The target is a thermonuclease family protein from Pseudomonas.

Target sequence: MTLKRSLTILLLCTSFGGPLIAWSADNFRGVTVAVLDGDTVEVLTDQHEQRRIRLAGIDAPEKSQAYGQRSKQNLASMVAGKLVDVVDHGRDQYGRTVGSLSVGGLDVNAEQVKAGYAWAYTRYNRDSKLAALEENARRRHVGLWRDSKPIAPWEYRHSK

Starting nanobody, numbered sequentially along the chain: EVQLQASGGGLVQAGGSLRLSCAASGSISSIFLMAWYRQSPGKERELVAKSLGELKYYADSVKGRFTISNDAAKNTVDLQMNSLKPEDTAVYYCNAYTNADIFAPRGIEEVWGQGTQVTVSS

Modelled complex:
């Protein structure tokens, strides 16, 4: 995975906590109209735009990788056809919105990690909650952690 | 392919009510957004009401008088129009956004129905 754009996104998201300045990220709502893999969806917004969303802070197995289809199916079970709230953290180098998804208050990014269908991906080491959820999933041997030697998606991509 | 059929128009006195219905048919996997638009003579088509998941939107000119609702058993989206005014006279069109396969990267399709005339006499 190319890591070059993560710092730009973080800078936009963390710039200020001015007392009365409402924040920052261009949050929006929409309905999930496609689930492309275990960390990528498409959302039709209330402005009738189709936005491709990459789930922030996680990295799911690739489509051709072990557990890739299960990861996609688990994501779909939470979000497919449902109204989602998206916290927009900016765009990556492929033009996707990097975002945090929630459905009825449920943190979808975290649930993928908690269920063992995505790795916590922390370039900046800022999300200790996701790291703790991954550690717990490993200890419980859930999802992809049933495999004794799972390959991280970023390692899988390098071997190609 | 999805097709939309609008019905329920007609002539009604001011203060009366009508219920429009938009029936979807064809290869329906998912319908994510359904909306009603209207076009009066000499004006651009305007959004009247829409349903996006459980969210409902109404134009200011109809808020409190019109109600959009879904009937999943019939694959319809209805527009209940109460307290009708002569200004509500228009051709009403239904619109939907659909996807044949939520797992395929095919994108969504926008579909329009034929219009149904609503005429409100004073």
């Amino acid at each position: 995975m190319t890591l070059k754009r993560s710092l730009t996104i973080l800078l936009l998201c963390t710039s200020f906590g001015g007392p009365l300045i409402a924040w920052s990220a261009d949050n929006f709502r929409g309905v999930t109209v496609a689930v492309l893999d275990g960390d990528t969806v498409e959302v039709l917004t209330d402005q009738h735009e189709q936005r491709r969303i990459r789930l922030a802070g996680i990295d799911a197995p690739e489509k051709s990788q072990a557990y890739g289809q299960r990861s996609k199916q688990n994501l779909a079970s939470m979000v497919a056809g449902k109204l989602v709230d998206v916290v927009d953290h900016g765009r990556d180098q492929y033009g996707r919105t990097v975002g945090s998804l929630s459905v009825g208050g449920l943190d979808v990014n975290a649930e993928q990690v908690k269920a063992g269908y995505a790795w916590a991906y922390t370039r900046y080491n800022r999300d200790s909650k996701l790291a703790a959820l991954e550690e717990n999933a490993r200890r419980r041997h859930v999802g992809l952690w049933r495999d004794s030697k799972p390959i991280a998606p970023w390692e899988y991509r390098h071997s190609k | 392919e999805v097709q939309l059929q609008a019905s329920g128009g007609g002539l009604v006195q001011a203060g009366g009510s009508l219920r429009l219905s938009c029936a979807a048919s064809g290869s329906i996997s998912s319908i994510f957004l359904m909306a009603w638009y209207r076009q009066s003579p000499g004006k651009e088509r305007e959004l009247v009401a829409k349903s996006l998941g459980e969210l409902k939107y109404y134009a200011d000119s109809v808020k409190g008088r019109f109600t959009i609702s879904n009937d999943a058993a019939k694959n319809t989206v209805d527009l209940q129009m109460n307290s009708l005014k002569p200004e509500d006279t228009a051709v009403y069109y239904c619109n939907a956004y659909t996807n044949a396969d939520i797992f395929a990267p095919r994108g969504i399709e926008e579909v329009w129905g034929q219009g149904t005339q609503v005429t409100v006499s004073s």

All structures and outcomes described here were computed from models of the binding interface, and none was measured.

## Step 1: E54F/Y97L

The binder's Glu54, in CDR2, lay against the target's Leu83, and its Tyr97, in CDR3, against the target's Leu44 and His48. Together, E54F/Y97L were predicted to be strongly deleterious. The mutant could not be placed reliably on the target, so there were no new contacts to interpret, and either mutation could have been responsible.

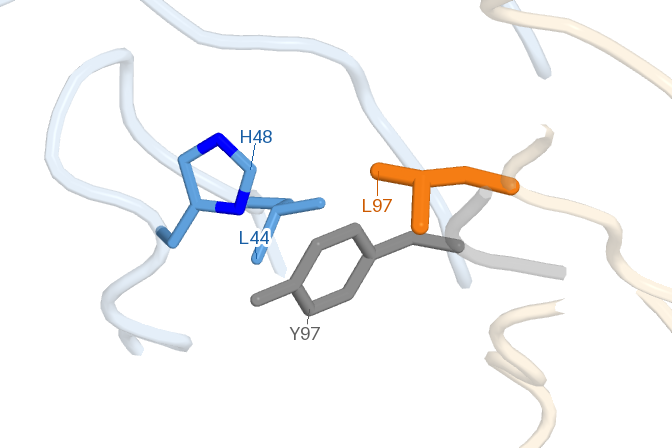
Y97L beside target Leu44 and His48, with the old side chain in gray, the new one in orange and target residues in blue. These views use one predicted model apiece and draw its polar contacts as dashes; the text goes by what most predictions agree on, which may be fewer bonds.

## Step 2: I102Y/G107Y

Both mutations fell in CDR3. Ile102 touched the target's Val33, Ala34 and Ala80 and made a backbone-to-backbone hydrogen bond with Val35, while Gly107 had no persistent contact. The calculation heavily disfavored the pair. Neither tyrosine engaged the target, and the hydrogen bond disappeared, although binder Leu52 picked up target Gly30. The bulky rings may have kept the loop from settling against the target's strand.

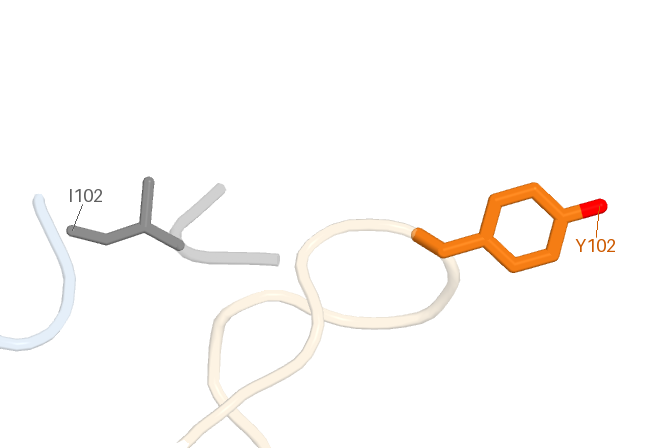
I102Y, with the old binder laid onto the new pose and no target residue near enough to draw.

## Step 3: S30R/L52M

Ser30 in CDR1 had no lasting contact, and Leu52 in CDR2 rested on the target's Val31 and Asp46. The double mutant was superior by the score and became the current lead. Met52 kept the leucine's partners, and Arg30 just reached the target's Ala80 and Gly81. Arginine's length or methionine's flexibility could have helped, but the two were not tested separately.

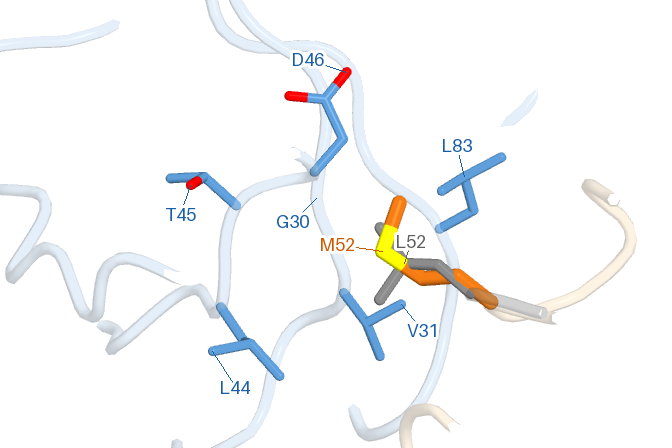
L52M among target Gly30, Val31, Leu44, Thr45, Asp46 and Leu83.

## Step 4: F32A/I108K

Phe32 in CDR1 covered the target's Val31, Val33 and Gly81, and Ile108 in CDR3 met its Val33 and Gln50. This combination was far inferior to the current lead. Ala32 retained only Val31. Lys108 touched target Leu44 and formed backbone-mediated hydrogen bonds with His48 and Gln50, while binder Arg106 lost its backbone hydrogen bond to target Glu42. Both positions had left Val33, and the new polar contacts probably could not repay that loss of nonpolar burial.

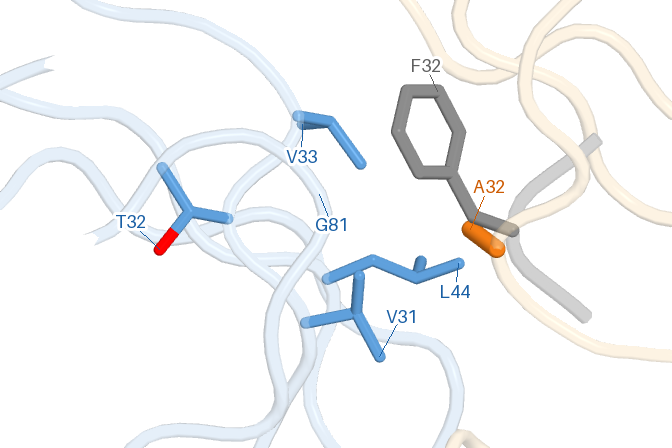
F32A with target Val31, Thr32, Val33, Leu44 and Gly81.

## Step 5: L55V/Y97S

Leu55 in CDR2 leaned on the target's Arg29 and Leu83, and Tyr97 on its Leu44 and His48. Shrinking both was predicted to be very deleterious, and no dependable binding arrangement emerged. As in step 1, removal of the Tyr97 ring coincided with an uncertain complex. That suggested the ring mattered, though a CDR2 mutation accompanied it each time.

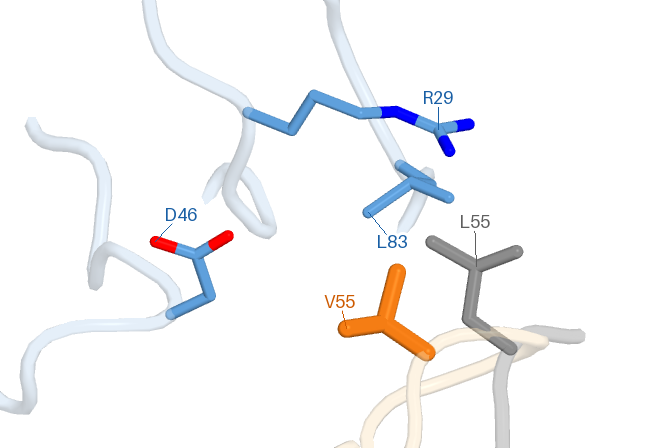
L55V near target Arg29, Asp46 and Leu83.

## Step 6: F32V/F103Q

These mutations replaced Phe32, over the target's Val31, Val33 and Gly81, and CDR3's Phe103, which bridged target Val35 and the helical residues Lys72 and Ala76. The calculation disfavored them by a wide margin. Val32 held only Val33, and Gln103 merely grazed Lys72. Binder Ile102 also lost Val33 and Ala34, and Glu54 lost Leu83. New hydrogen bonds from binder Tyr97 to His48 and from the Ile108 backbone to Gln50 apparently could not replace the surface the rings had buried.

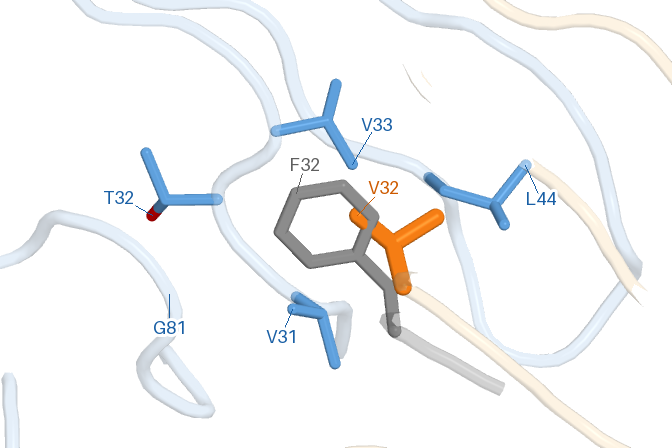
F32V with target Val31, Thr32, Val33, Leu44 and Gly81.

## Step 7: F32H/A104F

Phe32, on the target's Val31, Val33 and Gly81, was changed along with CDR3's Ala104, which lightly brushed target Ala34, Leu36 and Glu42. The result was inferior by the score. His32 kept both valines but not Gly81, and Phe104 found no stable partner. Binder Pro105 gained Ala34, but Phe103 lost Val35 and Arg106 its bond to Glu42. Histidine may have been too small and polar for this patch, or the added ring may have displaced CDR3.

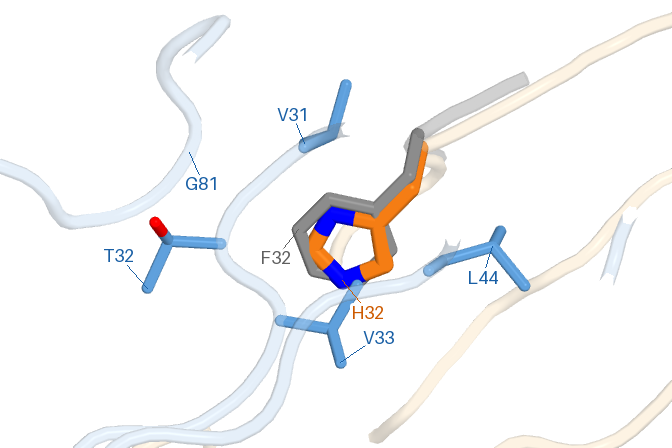
F32H with target Val31, Thr32, Val33, Leu44 and Gly81.

## Step 8: F32I

Here Phe32 alone was replaced, at its site on the target's Val31, Val33 and Gly81. The mutation was predicted to be deleterious. Ile32 touched both valines but missed Gly81, as every replacement had. Binder Leu33 lost target Leu44, which Ile108 picked up, and Glu54 lost Leu83. Hydrophobicity alone therefore seemed insufficient: phenylalanine's broad, flat ring probably spanned the patch better.

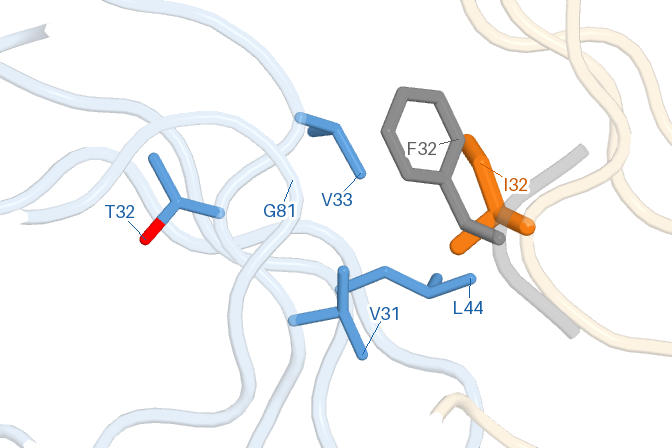
F32I with target Val31, Thr32, Val33, Leu44 and Gly81.

## Step 9: F103Y/P105A

In CDR3, Phe103 contacted the target's Val35, Lys72 and Ala76, and Pro105 sat on its Leu36. The calculation disfavored this pair. Tyr103 stayed on the helix but lost Val35, while Ala105 still touched Leu36. Binder Ile108 gained Leu44 and a backbone hydrogen bond to Gln50, and Arg106 lost its bond to Glu42. The added hydroxyl may have shifted the ring, or removing proline may have loosened the loop.

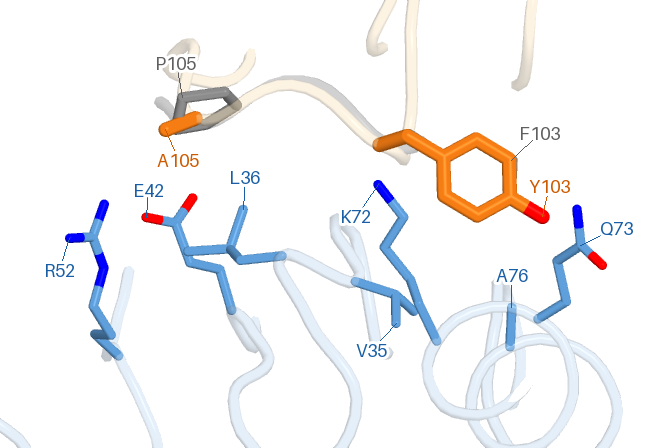
F103Y/P105A with target Val35, Leu36, Glu42, Arg52, Lys72, Gln73 and Ala76.

## Step 10: L33F

The binder's Leu33, in CDR1, rested against the target's Leu44 and His48. Phenylalanine there was inferior to the current lead. It kept the same partners, and binder Met52 even gained target Leu83, so the contacts did not explain the decline.

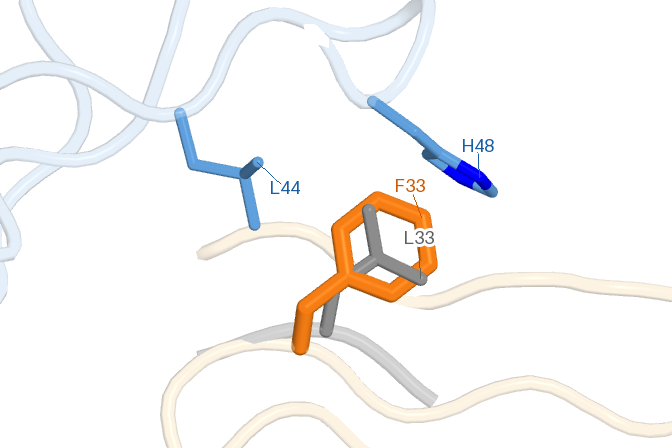
L33F beside target Leu44 and His48.

## Step 11: G53V

Gly53 in CDR2 made only glancing contact with the target's Val31. G53V was predicted to be beneficial and was carried forward with S30R/L52M as the current lead. Val53 nestled against target Val31 and Leu83, and the neighboring Met52 also reached Leu83. A compact nonpolar side chain probably filled space that glycine had left empty, and as a lone mutation it could be credited with the gain.

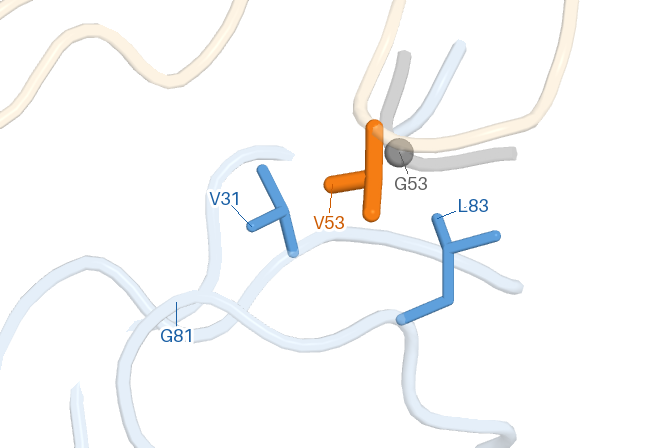
G53V with target Val31, Gly81 and Leu83.

## Step 12: I102M/P105K

In the current lead, Ile102 touched the target's Ala80 and hydrogen-bonded to Val35 through the backbone, while Pro105 lay on target Leu36. The double mutant was disfavored by the calculation. Met102 contacted Val33, Ala34 and Ala80 but lacked the hydrogen bond, and Lys105 had no consistent partner. Binder Arg106 moved away from target Glu42 and Arg52. As in step 2, losing the Val35 bond accompanied a poorer result, though trading a rigid, nonpolar proline for lysine could also account for it.

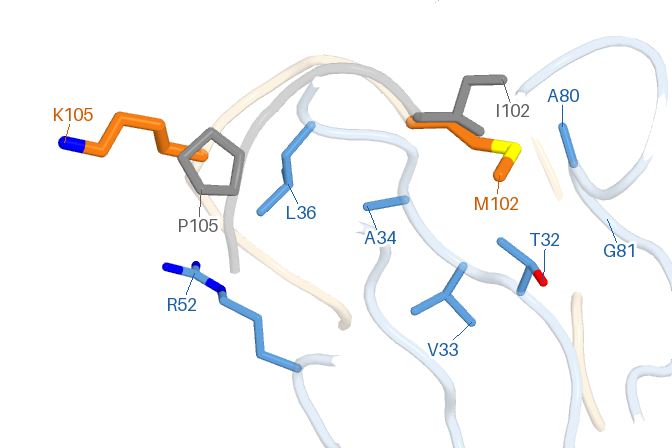
I102M/P105K with target Thr32, Val33, Ala34, Leu36, Arg52, Ala80 and Gly81.

## Step 13: R106F

Arg106 in CDR3 hydrogen-bonded through its backbone to the target's Glu42, with its positive charge close to that of target Arg52. R106F was predicted to be neutral and was not kept. Phe106 preserved the bond and lay against Arg52. Removing the like-charge pairing brought no clear benefit, which suggested that the repulsion had cost little.

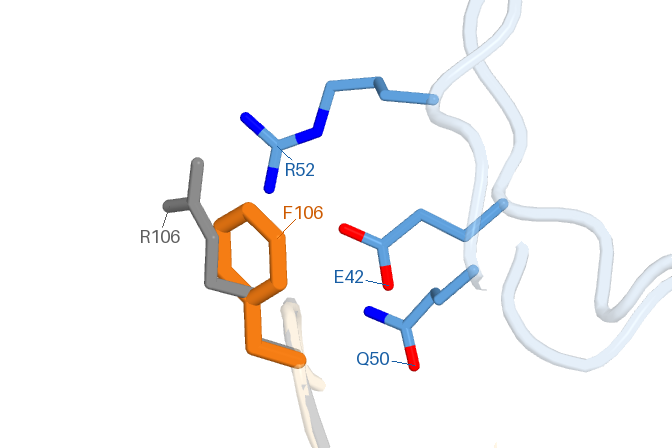
R106F with target Glu42, Gln50 and Arg52.

## Step 14: L33P/I108Y

The binder's Leu33 met the target's Leu44 and His48, and its Ile108 met Val33 and Gln50. This pair was greatly inferior by the score, and the model settled on no trustworthy placement. Proline could have distorted the CDR1 backbone, or tyrosine could have crowded the Val33 site, but neither explanation could be checked.

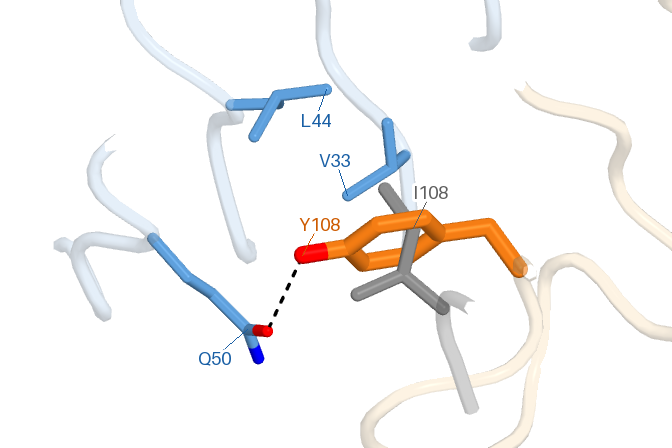
I108Y near target Val33, Leu44 and Gln50.

## Step 15: K50N/F103Y

Lys50 in CDR2 hydrogen-bonded to the target's His48 and to the backbone of Asp46, while Phe103 touched target Val35, Lys72 and Ala76. The calculation strongly disfavored the mutant, whose position on the target was uncertain. Because F103Y had appeared in step 9 with a smaller penalty, suspicion fell on K50N, since asparagine is probably too short to make lysine's bonds. The other mutations differed between those designs, however, so this remained an inference.

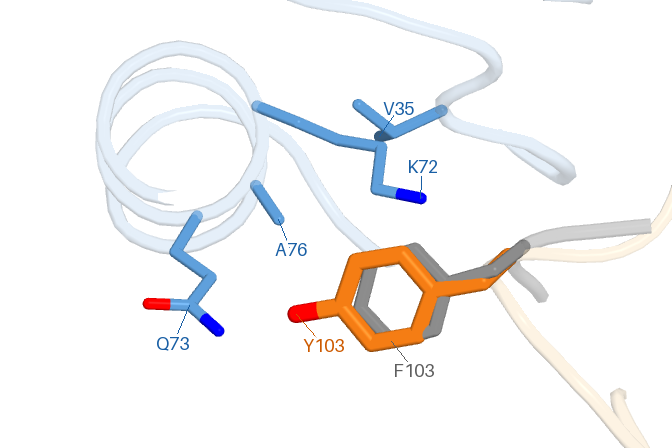
F103Y with target Val35, Lys72, Gln73 and Ala76.

## Step 16: A104N/E109Q

In CDR3, Ala104 skimmed the target's Ala34, Leu36 and Glu42, and Glu109 had no regular contact. The pair was superior by the score and became the current lead. Asn104 only grazed Ala34, and Gln109 stayed off the target. Binder Ile108 gained target Glu42, while Arg106 lost both its bond to Glu42 and its proximity to Arg52. A small rearrangement of the loop or the removal of a negative charge may have helped, but the contacts offered no clear explanation.

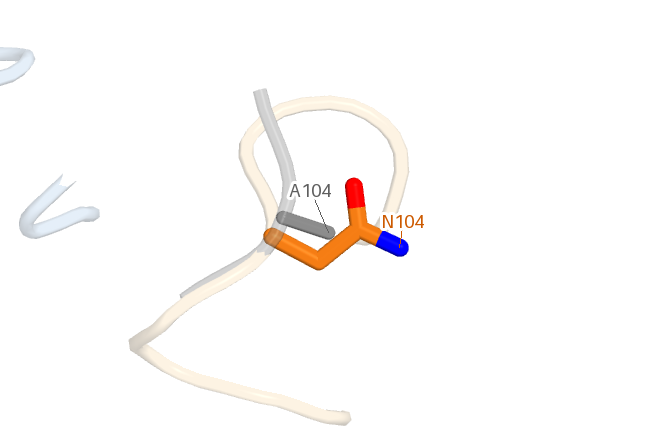
A104N, with no target residue near enough to draw.

## The resulting design

The best design overall carried S30R/L52M/G53V/A104N/E109Q. It was far superior to the start by the score, and its interface was predicted with confidence. In this model, binder Arg30 lay against target Ala80 and hydrogen-bonded to its backbone.

Final sequence: EVQLQASGGGLVQAGGSLRLSCAASGSISRIFLMAWYRQSPGKERELVAKSMVELKYYADSVKGRFTISNDAAKNTVDLQMNSLKPEDTAVYYCNAYTNADIFNPRGIQEVWGQGTQVTVSS

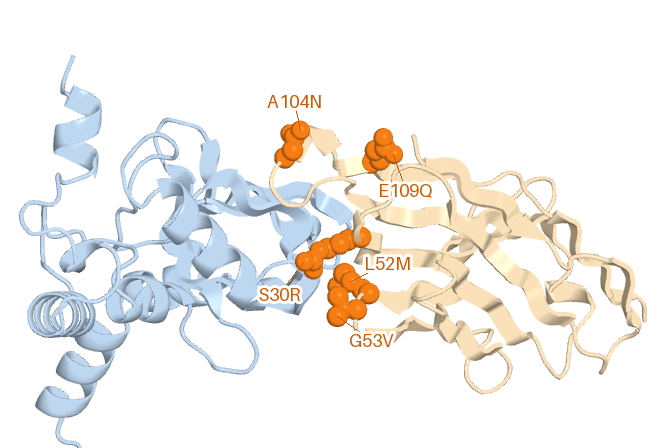
The whole final complex, with the target in pale blue, the binder in pale orange and side chains that differ from the start as orange spheres.

## What the target asks of a binder

The predictions favored nonpolar cover over the target's exposed strands, especially Val31, Val33, Val35, Leu44 and Leu83. The best-supported choices in the binder were phenylalanine at 32, spanning Val31, Val33 and Gly81, valine at 53, against Val31 and Leu83, and leucine over phenylalanine at 33, beside Leu44 and His48.

Evidence from paired mutations also favored keeping the aromatic Tyr97 on Leu44 and His48, Phe103 between Val35 and the helix, the branched Ile102 and Ile108 on Val33, and Pro105 on Leu36. Polar anchoring came from the long Lys50 reaching Asp46 and His48, Asn99 bonding to the Val33 backbone, and the Ile102 backbone pairing with Val35. Arg30 with Met52, and Asn104 with Gln109, were favored as pairs, while position 106 accepted either arginine or phenylalanine.

The calculations disfavored designs that shrank the interface aromatics, shortened Lys50, put proline at 33 or added bulky rings at 102, 104, 107 or 108, though only Phe32 among these was changed in isolation. New hydrogen bonds did not rescue designs that gave up nonpolar contact.